The target, a DUF3969 family protein from Bacillota: MKLIIEIDNDTYLQSYLSILSIGVLECLEKKLISYDDAMNILYFPGIIDKFEEIFPDLGNALHLGTELEDVAELIPEKLAQSICEIRKLNSKSIKFDASKKQHVFYKLI

The starting design, a 91-residue minibinder: MTTEEAEELKEEFKEKYPEVFDTPPGRGAFVGLAGAVEGFKVLRESGASSSDAIDAIVNFLEIHYLVFKEYFDEETTKALKAYIDALRKRA

Folding the sequences together gives this model.
């Protein structure tokens, strides 16, 4: 069974993914989830191609997110800096939406 | 609601639904709760009122529920809906 989610509002899309990203980082820092869990939830390999041109702050945050396991393994002294940068980029992408309209469409296949 | 109260509410719900963290669906829901609390803190630090910040994270959690509702089990759904309702009472 597959779930497909369609979001056709840029403000909702950026805010949703940025809040989700911050939540993933919080759970990683507190050791509540593994890096495998984080990759399955959000930081999967194809995520970057979707956002880099359209949403540079979110795209950069997701790019850094896909690299976190490698940073932790190879350059662990930079892990905190990497997480801090992702939080900063995601915070810039969280926006008020005065309309409060939801443009979320989903289907099961 | 203060940022301390938002953190306390999250932990209260984690303890009220202890089996939620034993399954992949429950961990997915908790990631949503953790993101909401941190988003609330970011919005408050940026000057948003408590009410506006609550509205924003309730919108996020409603979208999170709609996205994952077919993946969530009954206990995960109950926990997430109860958390959203608790936030609304504090708006």
């Amino acid at each position: 069974m597959k779930l497909i989610i369609e979001i056709d509002n840029d403000t909702y899309l950026q805010s949703y993914l940025s809040i989700l990203s911050i939540g993933v980082l919080e759970c990683l820092e507190k050791k509540l989830i593994s890096y495998d869990d984080a990759m399955n939830i959000l930081y999967f390999p194809g995520i970057i191609d979707k956002f880099e041109e359209i949403f540079p702050d979110l795209g950069n945050a997701l790019h850094l997110g896909t690299e976190l396991e490698d940073v932790a393994e190879l350059i662990p002294e930079k892990l905190a800096q990497s997480i801090c940068e992702i939080r900063k980029l995601n915070s810039k992408s969280i926006k008020f939406d005065a309309s409060k309209k939801q443009h979320v469409f989903y289907k099961l296949i | 609601m203060t940022t301390e109260e938002a953190e306390e509410l999250k932990e209260e719900f984690k303890e009220k639904y202890p089996e939620v963290f034993d399954t992949p669906p429950g961990r997915g829901a908790f990631v949503g709760l953790a993101g909401a609390v941190e988003g609330f803190k970011v919005l408050r630090e940026s000057g948003a009122s408590s009410s506006d910040a609550i509205d924003a994270i309730v919108n996020f959690l409603e979208i999170h529920y709609l996205v994952f509702k077919e993946y969530f089990d009954e206990e995960t759904t109950k926990a997430l809906k109860a958390y959203i309702d608790a936030l609304r009472k504090r708006a």

The site is a largely hydrophobic helical face of the target, including Tyr12, Tyr16, Leu20, Gly23, Cys27 and Ile41, with charges at Glu26 and Lys30. Target strands contribute Ile5, Val104 and Tyr106, and loops add Leu32, Ile33, Ile94 and Phe96.

All structures and binding effects here are computed, with no experimental measurements behind them. Each variant is made from, and compared with, the best design so far, called the incumbent. Substitutions are always in the binder.

Could changing phenylalanine 60 to methionine boost binding?

Result: No, predicted binding falls, and the starting design remains the incumbent. Neither design is placed reliably on the target, so contacts cannot explain the preference at this helix 4 position.

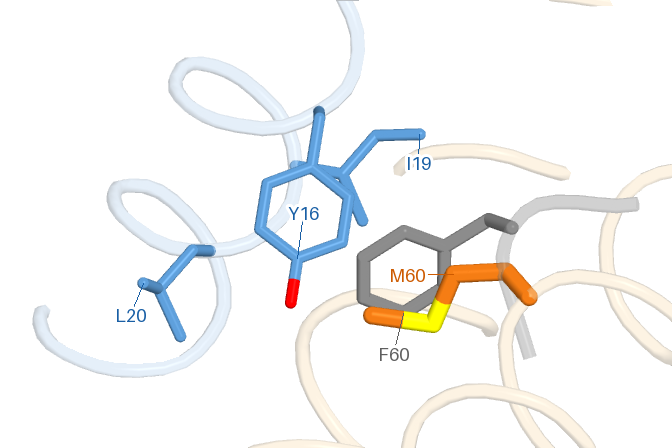
Phenylalanine 60 (old side chain, gray) to methionine (new, orange), with target Tyr16, Ile19 and Leu20 in blue. Dashes in these pictures mark polar contacts in a single prediction; the text follows the consensus of the predictions, so the two can differ.

Is valine 42 to isoleucine likely to strengthen binding?

Result: Yes, the predicted gain is large, and this variant becomes the incumbent. The complex, previously uncertain, now has a well-defined arrangement, with Ile42 in helix 3 resting against target Ser91 and Ile94. Isoleucine's extra carbon plausibly fills space that valine leaves open.

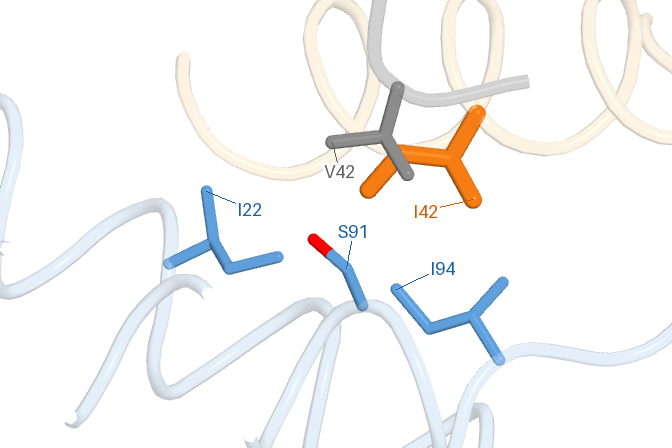
Valine 42 to isoleucine, with target Ile22, Ser91 and Ile94.

What happens to affinity with valine 31 to methionine and alanine 36 to glutamate?

Result: Predicted affinity falls sharply, and the incumbent stays. In helix 3, Val31 nestles against target Gly23, Val24, Cys27 and Ile33, while Ala36 grazes target Ile19. The variant has no dependable placement. Methionine may crowd a snug spot, or glutamate may bring charge too near a nonpolar surface.

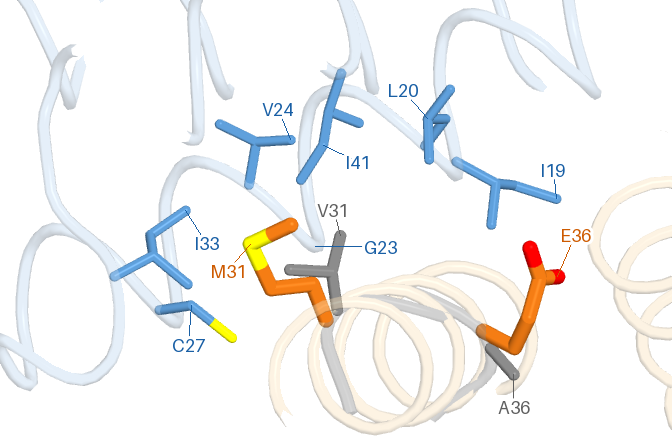
Valine 31 to methionine and alanine 36 to glutamate, laid onto the earlier pose, with target Ile19, Gly23, Val24 and Cys27.

Which label fits lysine 10 to tyrosine plus alanine 34 to asparagine: beneficial, detrimental or neutral?

Result: Strongly detrimental to predicted binding, so neither is kept. Lys10 in helix 1 lies near the like charge of target Lys30, and Ala34 in helix 3 sits against target Glu26. With both replaced, the binder's position becomes uncertain. Any relief of repulsion may be outweighed by a poor fit of either new side chain.

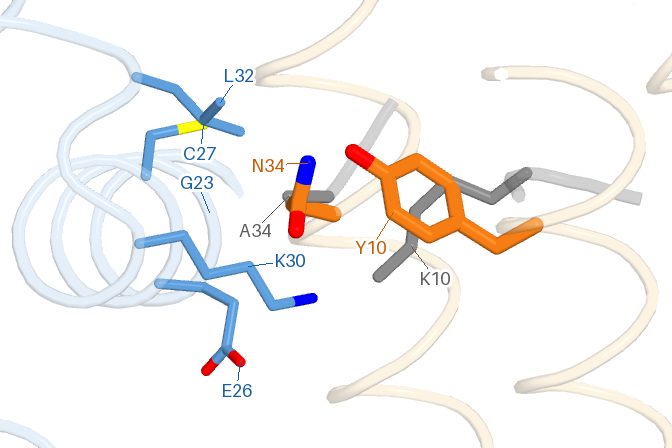
Alanine 34 to asparagine and lysine 10 to tyrosine, with target Glu26, Cys27 and Lys30.

Briefly, what does asparagine 59 to lysine do to binding?

Result: It greatly impairs modelled binding and is dropped. Asn59 in helix 4 lies against target Tyr12, which lysine only brushes. Binder Ile63 gains contact with target Tyr106. These modest shifts do not fully explain so large a loss.

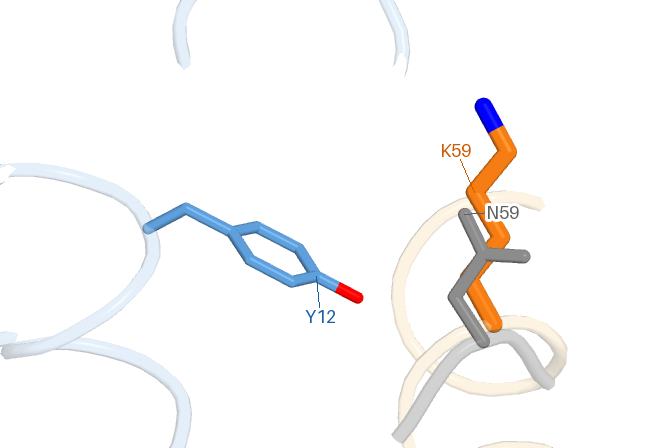
Asparagine 59 to lysine, with target Tyr12.

Could lysine 14 to tyrosine with valine 31 to glutamine boost binding?

Result: No, binding is expected to be much weaker, and the incumbent stands. Lys14 in helix 1 only skims target Leu32, whereas Val31 occupies the nonpolar patch around target Gly23 and Val24. No clear binding mode emerges for the variant. A longer, polar glutamine may suit that patch poorly, though the tyrosine could also contribute.

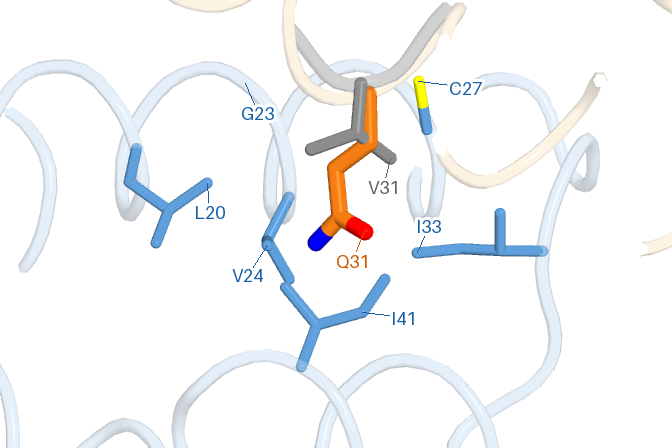
Valine 31 to glutamine, laid onto the earlier pose, with target Gly23, Val24, Cys27 and Ile33.

Is isoleucine 63 to leucine likely to strengthen binding?

Result: Yes, predicted binding improves, and Leu63 joins Ile42 in the incumbent. This helix 4 position keeps its contacts with target Tyr12, Tyr16 and Val104 and adds target Ile7. Binder Val67 also gains contact with target Tyr16. Since the two side chains are isomers, the benefit probably comes from shape, perhaps aided by leucine's preference for helices.

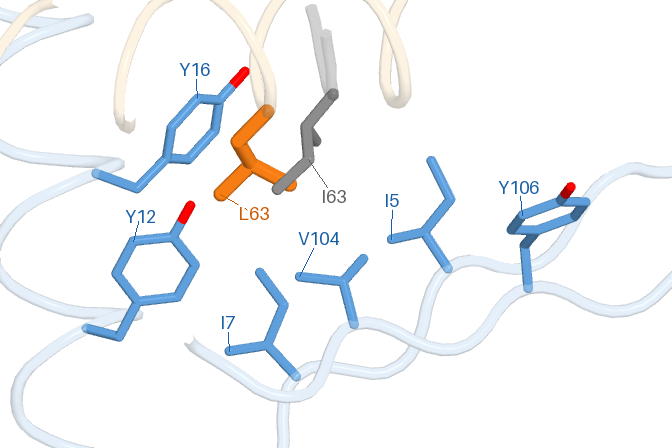
Isoleucine 63 to leucine, with target Ile7, Tyr12, Tyr16 and Val104.

What happens to affinity when alanine 56 to glycine and glutamate 62 to leucine are introduced?

Result: Computed affinity drops steeply, and both are discarded. Neither original helix 4 residue touches the target consistently, so direct contacts do not explain why the variant lacks a settled position. Glycine might destabilize the helix, or leucine might expose hydrophobic surface to water.

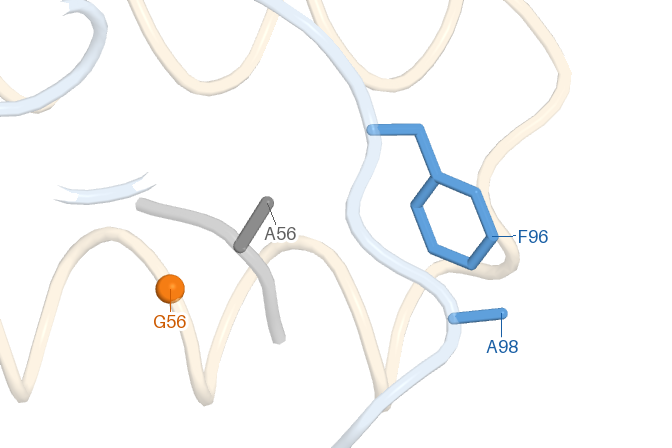
Alanine 56 to glycine, with target Phe96 and Ala98.

Is lysine 10 to tyrosine plus asparagine 59 to isoleucine beneficial, detrimental or neutral?

Result: Highly detrimental in the prediction, leaving the incumbent unchanged. Lys10 sits near target Lys30, and Asn59 lightly touches target Tyr12 and Lys100. The variant cannot be positioned with confidence. Both pairs containing Tyr10 fare badly, but neither isolates its effect.

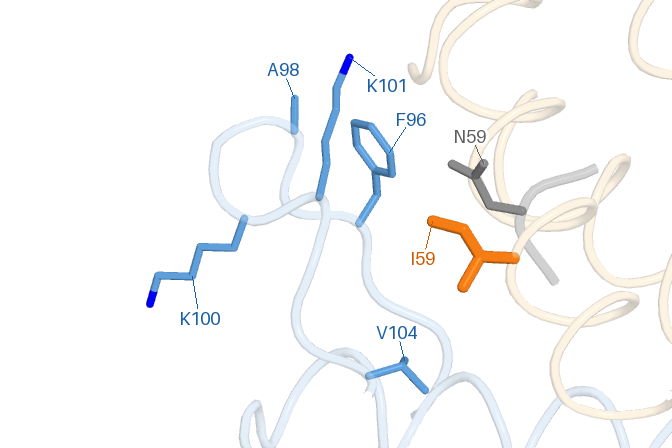
Asparagine 59 to isoleucine, with target Phe96, Lys100 and Val104.

In brief, how do glutamate 38 to asparagine and tyrosine 71 to arginine affect binding?

Result: They improve predicted binding, and both enter the incumbent. Glu38 in helix 3 puts a negative charge beside target Glu26. Asn38 instead hydrogen-bonds to that residue while keeping contact with target Ile22, and binder Lys10 gains a salt bridge to the same glutamate. In helix 4, Arg71 hydrogen-bonds to the backbone of target Asn40, whereas Tyr71 has no lasting contact. Either substitution, or both, could account for the gain.

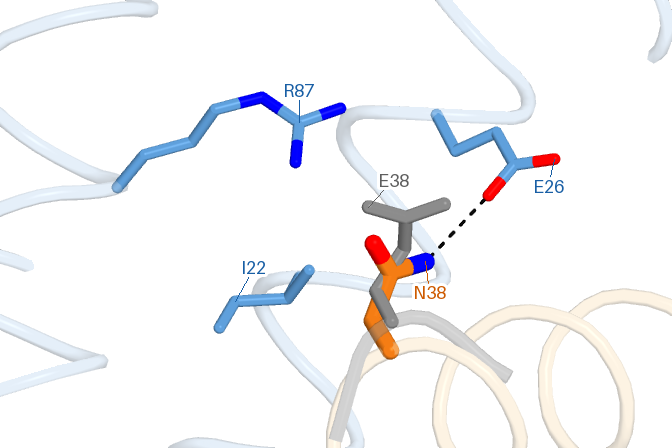
Glutamate 38 to asparagine, with target Ile22, Glu26 and Arg87.

Could glycine 39 to asparagine boost binding?

Result: No, modelled binding is far weaker, so Gly39 stays. This helix 3 glycine just reaches target Ile19, and with asparagine the complex becomes ill-defined. There may be too little room for the side chain where the helices meet.

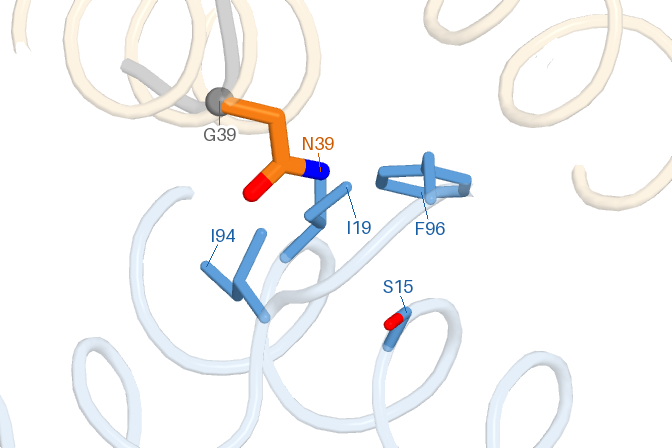
Glycine 39 to asparagine, laid onto the earlier pose, with target Ser15, Ile19, Ile94 and Phe96.

Is isoleucine 42 to histidine likely to strengthen binding?

Result: No, it is predicted to weaken binding greatly, and Ile42 is retained. Isoleucine fits against target Ser91 and Ile94, while the histidine variant finds no convincing orientation. A flat, polar ring probably cannot reproduce that aliphatic packing.

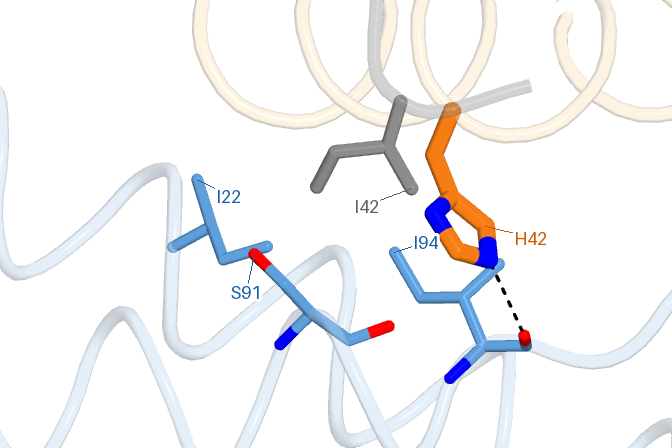
Isoleucine 42 to histidine, with target Ile22, Ser91 and Ile94.

What happens to affinity with lysine 14 to isoleucine and valine 67 to tyrosine?

Result: Expected affinity falls a long way, and the pair is rejected. In this incumbent, Lys14 leans on target Leu32, and Val67 in helix 4 on target Ile5. Ile14 makes no persistent contact, and Tyr67 merely grazes target Leu3. Binder Asn59 loses a backbone hydrogen bond to target Tyr12, binder Leu63 loses its packing there, and binder Phe68 parts from target Ile41. The bulky tyrosine may displace helix 4, although its effect is not isolated.

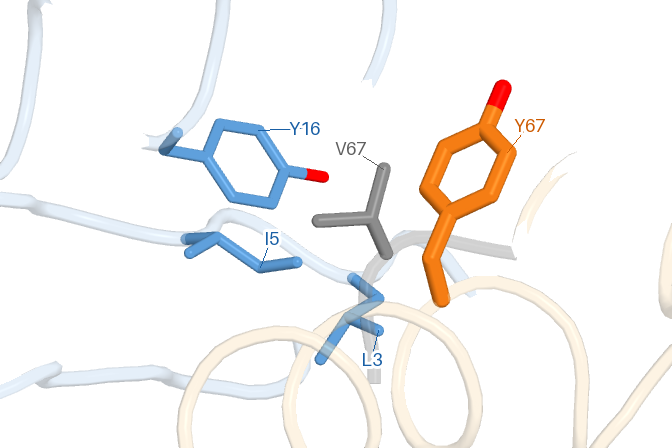
Valine 67 to tyrosine, with target Leu3, Ile5 and Tyr16.

Which label fits valine 31 to leucine: beneficial, detrimental or neutral?

Result: Severely detrimental to computed binding, so Val31 remains. Valine contacts target Gly23, Val24, Cys27, Ile33 and Ile41, but with leucine no trustworthy arrangement appears. Leucine is also hydrophobic, which suggests that this spot selects for size and branching.

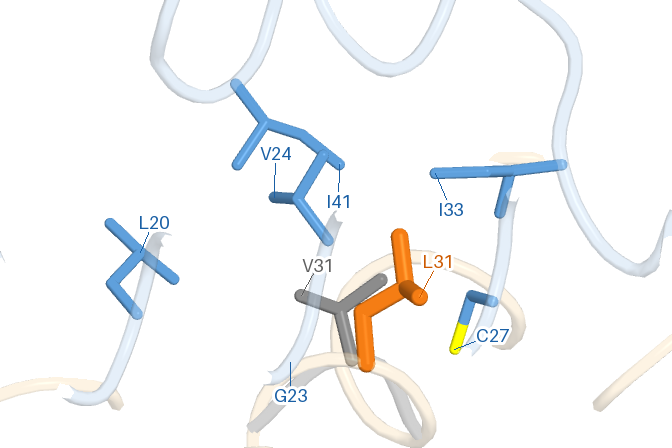
Valine 31 to leucine, laid onto the earlier pose, with target Gly23, Val24, Cys27, Ile33 and Ile41.

Briefly, what do valine 31 to tyrosine and leucine 66 to isoleucine do to binding?

Result: They badly impair predicted binding, and neither is carried forward. Leu66 in helix 4 only brushes target Leu3 and Ile5, while Val31 is closely surrounded. The variant's placement is unresolved. Crowding by tyrosine would agree with the other enlargements of binder position 31, but Ile66 may share the blame.

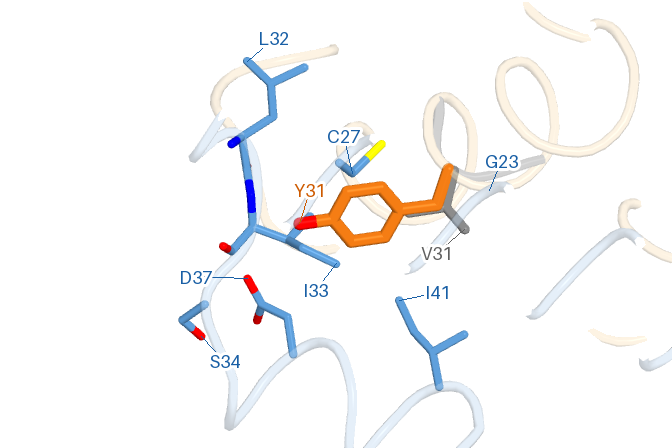
Valine 31 to tyrosine, laid onto the earlier pose, with target Cys27, Ile33, Asp37 and Ile41.

Could arginine 71 to threonine boost binding?

Result: No, predicted binding declines, and Arg71 stays. The hydrogen bond to the backbone of target Asn40 disappears, with no stable contact in its place. Threonine is probably too short to reach, which suggests that arginine contributes in its own right.

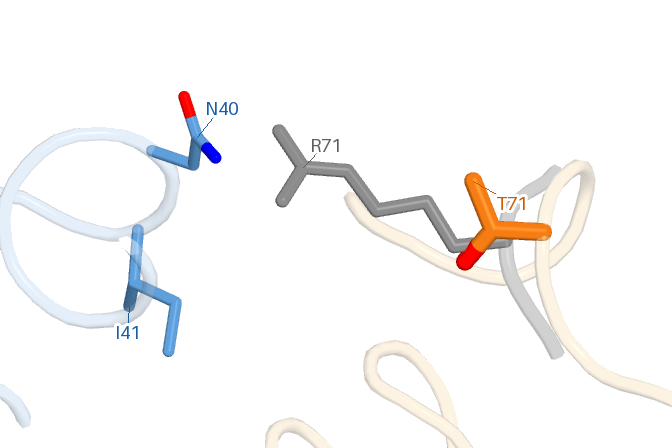
Arginine 71 to threonine, with target Asn40 and Ile41.

Is valine 67 to alanine with arginine 71 to tyrosine likely to strengthen binding?

Result: No, computed binding is much weaker, and the incumbent holds. Val67 sits against target Ile5, whereas Ala67 only skims target Ile5 and Tyr16. Returning to Tyr71 gives up the hydrogen bond to target Asn40. The two losses plausibly add together.

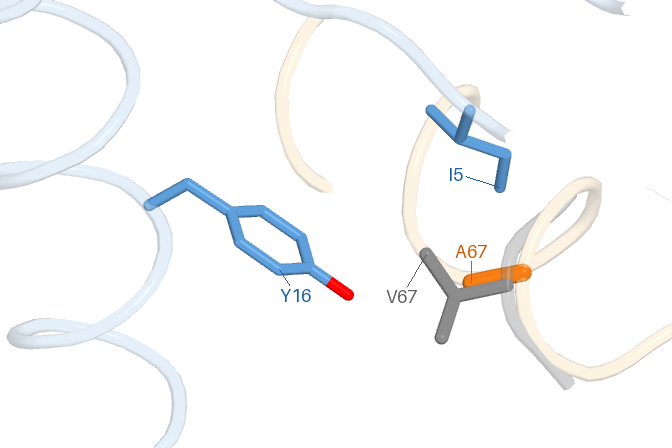
Valine 67 to alanine, with target Ile5 and Tyr16.

What happens to affinity with glycine 28 to leucine and serine 46 to glutamine?

Result: Predicted affinity rises, making this variant the incumbent. Early in helix 3, Leu28 presses against target Ile41, which glycine hardly reaches. At the other end, Gln46 hydrogen-bonds to the backbone of target Ile94 and Phe96, while Ser46 has no regular partner. Binder Asp52 also gains contact with target Phe96. In exchange, binder Arg27 loses its contact with target Ile33 and its salt bridge to target Asp37, and binder Asn59 loses its backbone hydrogen bond to target Tyr12. The gains apparently outweigh these losses, though neither substitution can be credited alone.

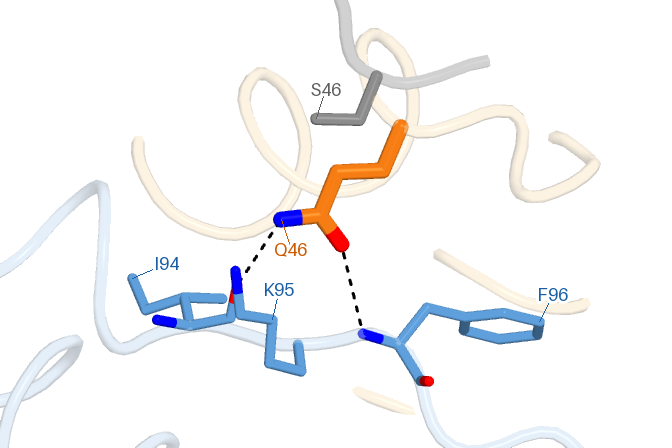
Serine 46 to glutamine, with target Ile94, Lys95 and Phe96.

This variant is the best design overall: MTTEEAEELKEEFKEKYPEVFDTPPGRLAFVGLAGAVNGFKILREQGASSSDAIDAIVNFLELHYLVFKERFDEETTKALKAYIDALRKRA

It carries Leu28, Asn38, Ile42, Gln46, Leu63 and Arg71, has a confidently modelled interface, and is predicted to bind far better than the starting design.

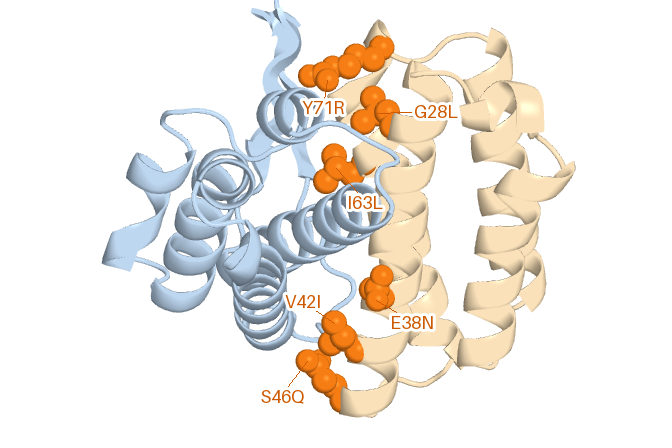
The final complex, with the target pale blue, the binder pale orange and the side chains that differ from the start as orange spheres.

For this target, the predictions favor a closely fitted hydrophobic face on binder helices 3 and 4. Helix 3 does best with compact valine at 31, glycine at 39 and isoleucine at 42. On helix 4, aromatic Phe60 covers target Tyr16, Ile19 and Leu20, Leu63 meets target Tyr12, Tyr16 and Val104, and medium-sized Val67 meets target Ile5.

Around that core, they favor a long Arg71 reaching the target backbone and retention of Asn59. On evidence from paired substitutions only, they also favor neutral Asn38 beside target Glu26, hydrophobic Leu28 against target Ile41, and Gln46 hydrogen-bonding to the target loop at Ile94 and Phe96. They argue against enlarging binder positions 31 or 39, histidine at 42, lysine at 59, methionine at 60 and, less certainly, a negative charge at 38 or a much larger or smaller side chain at 67.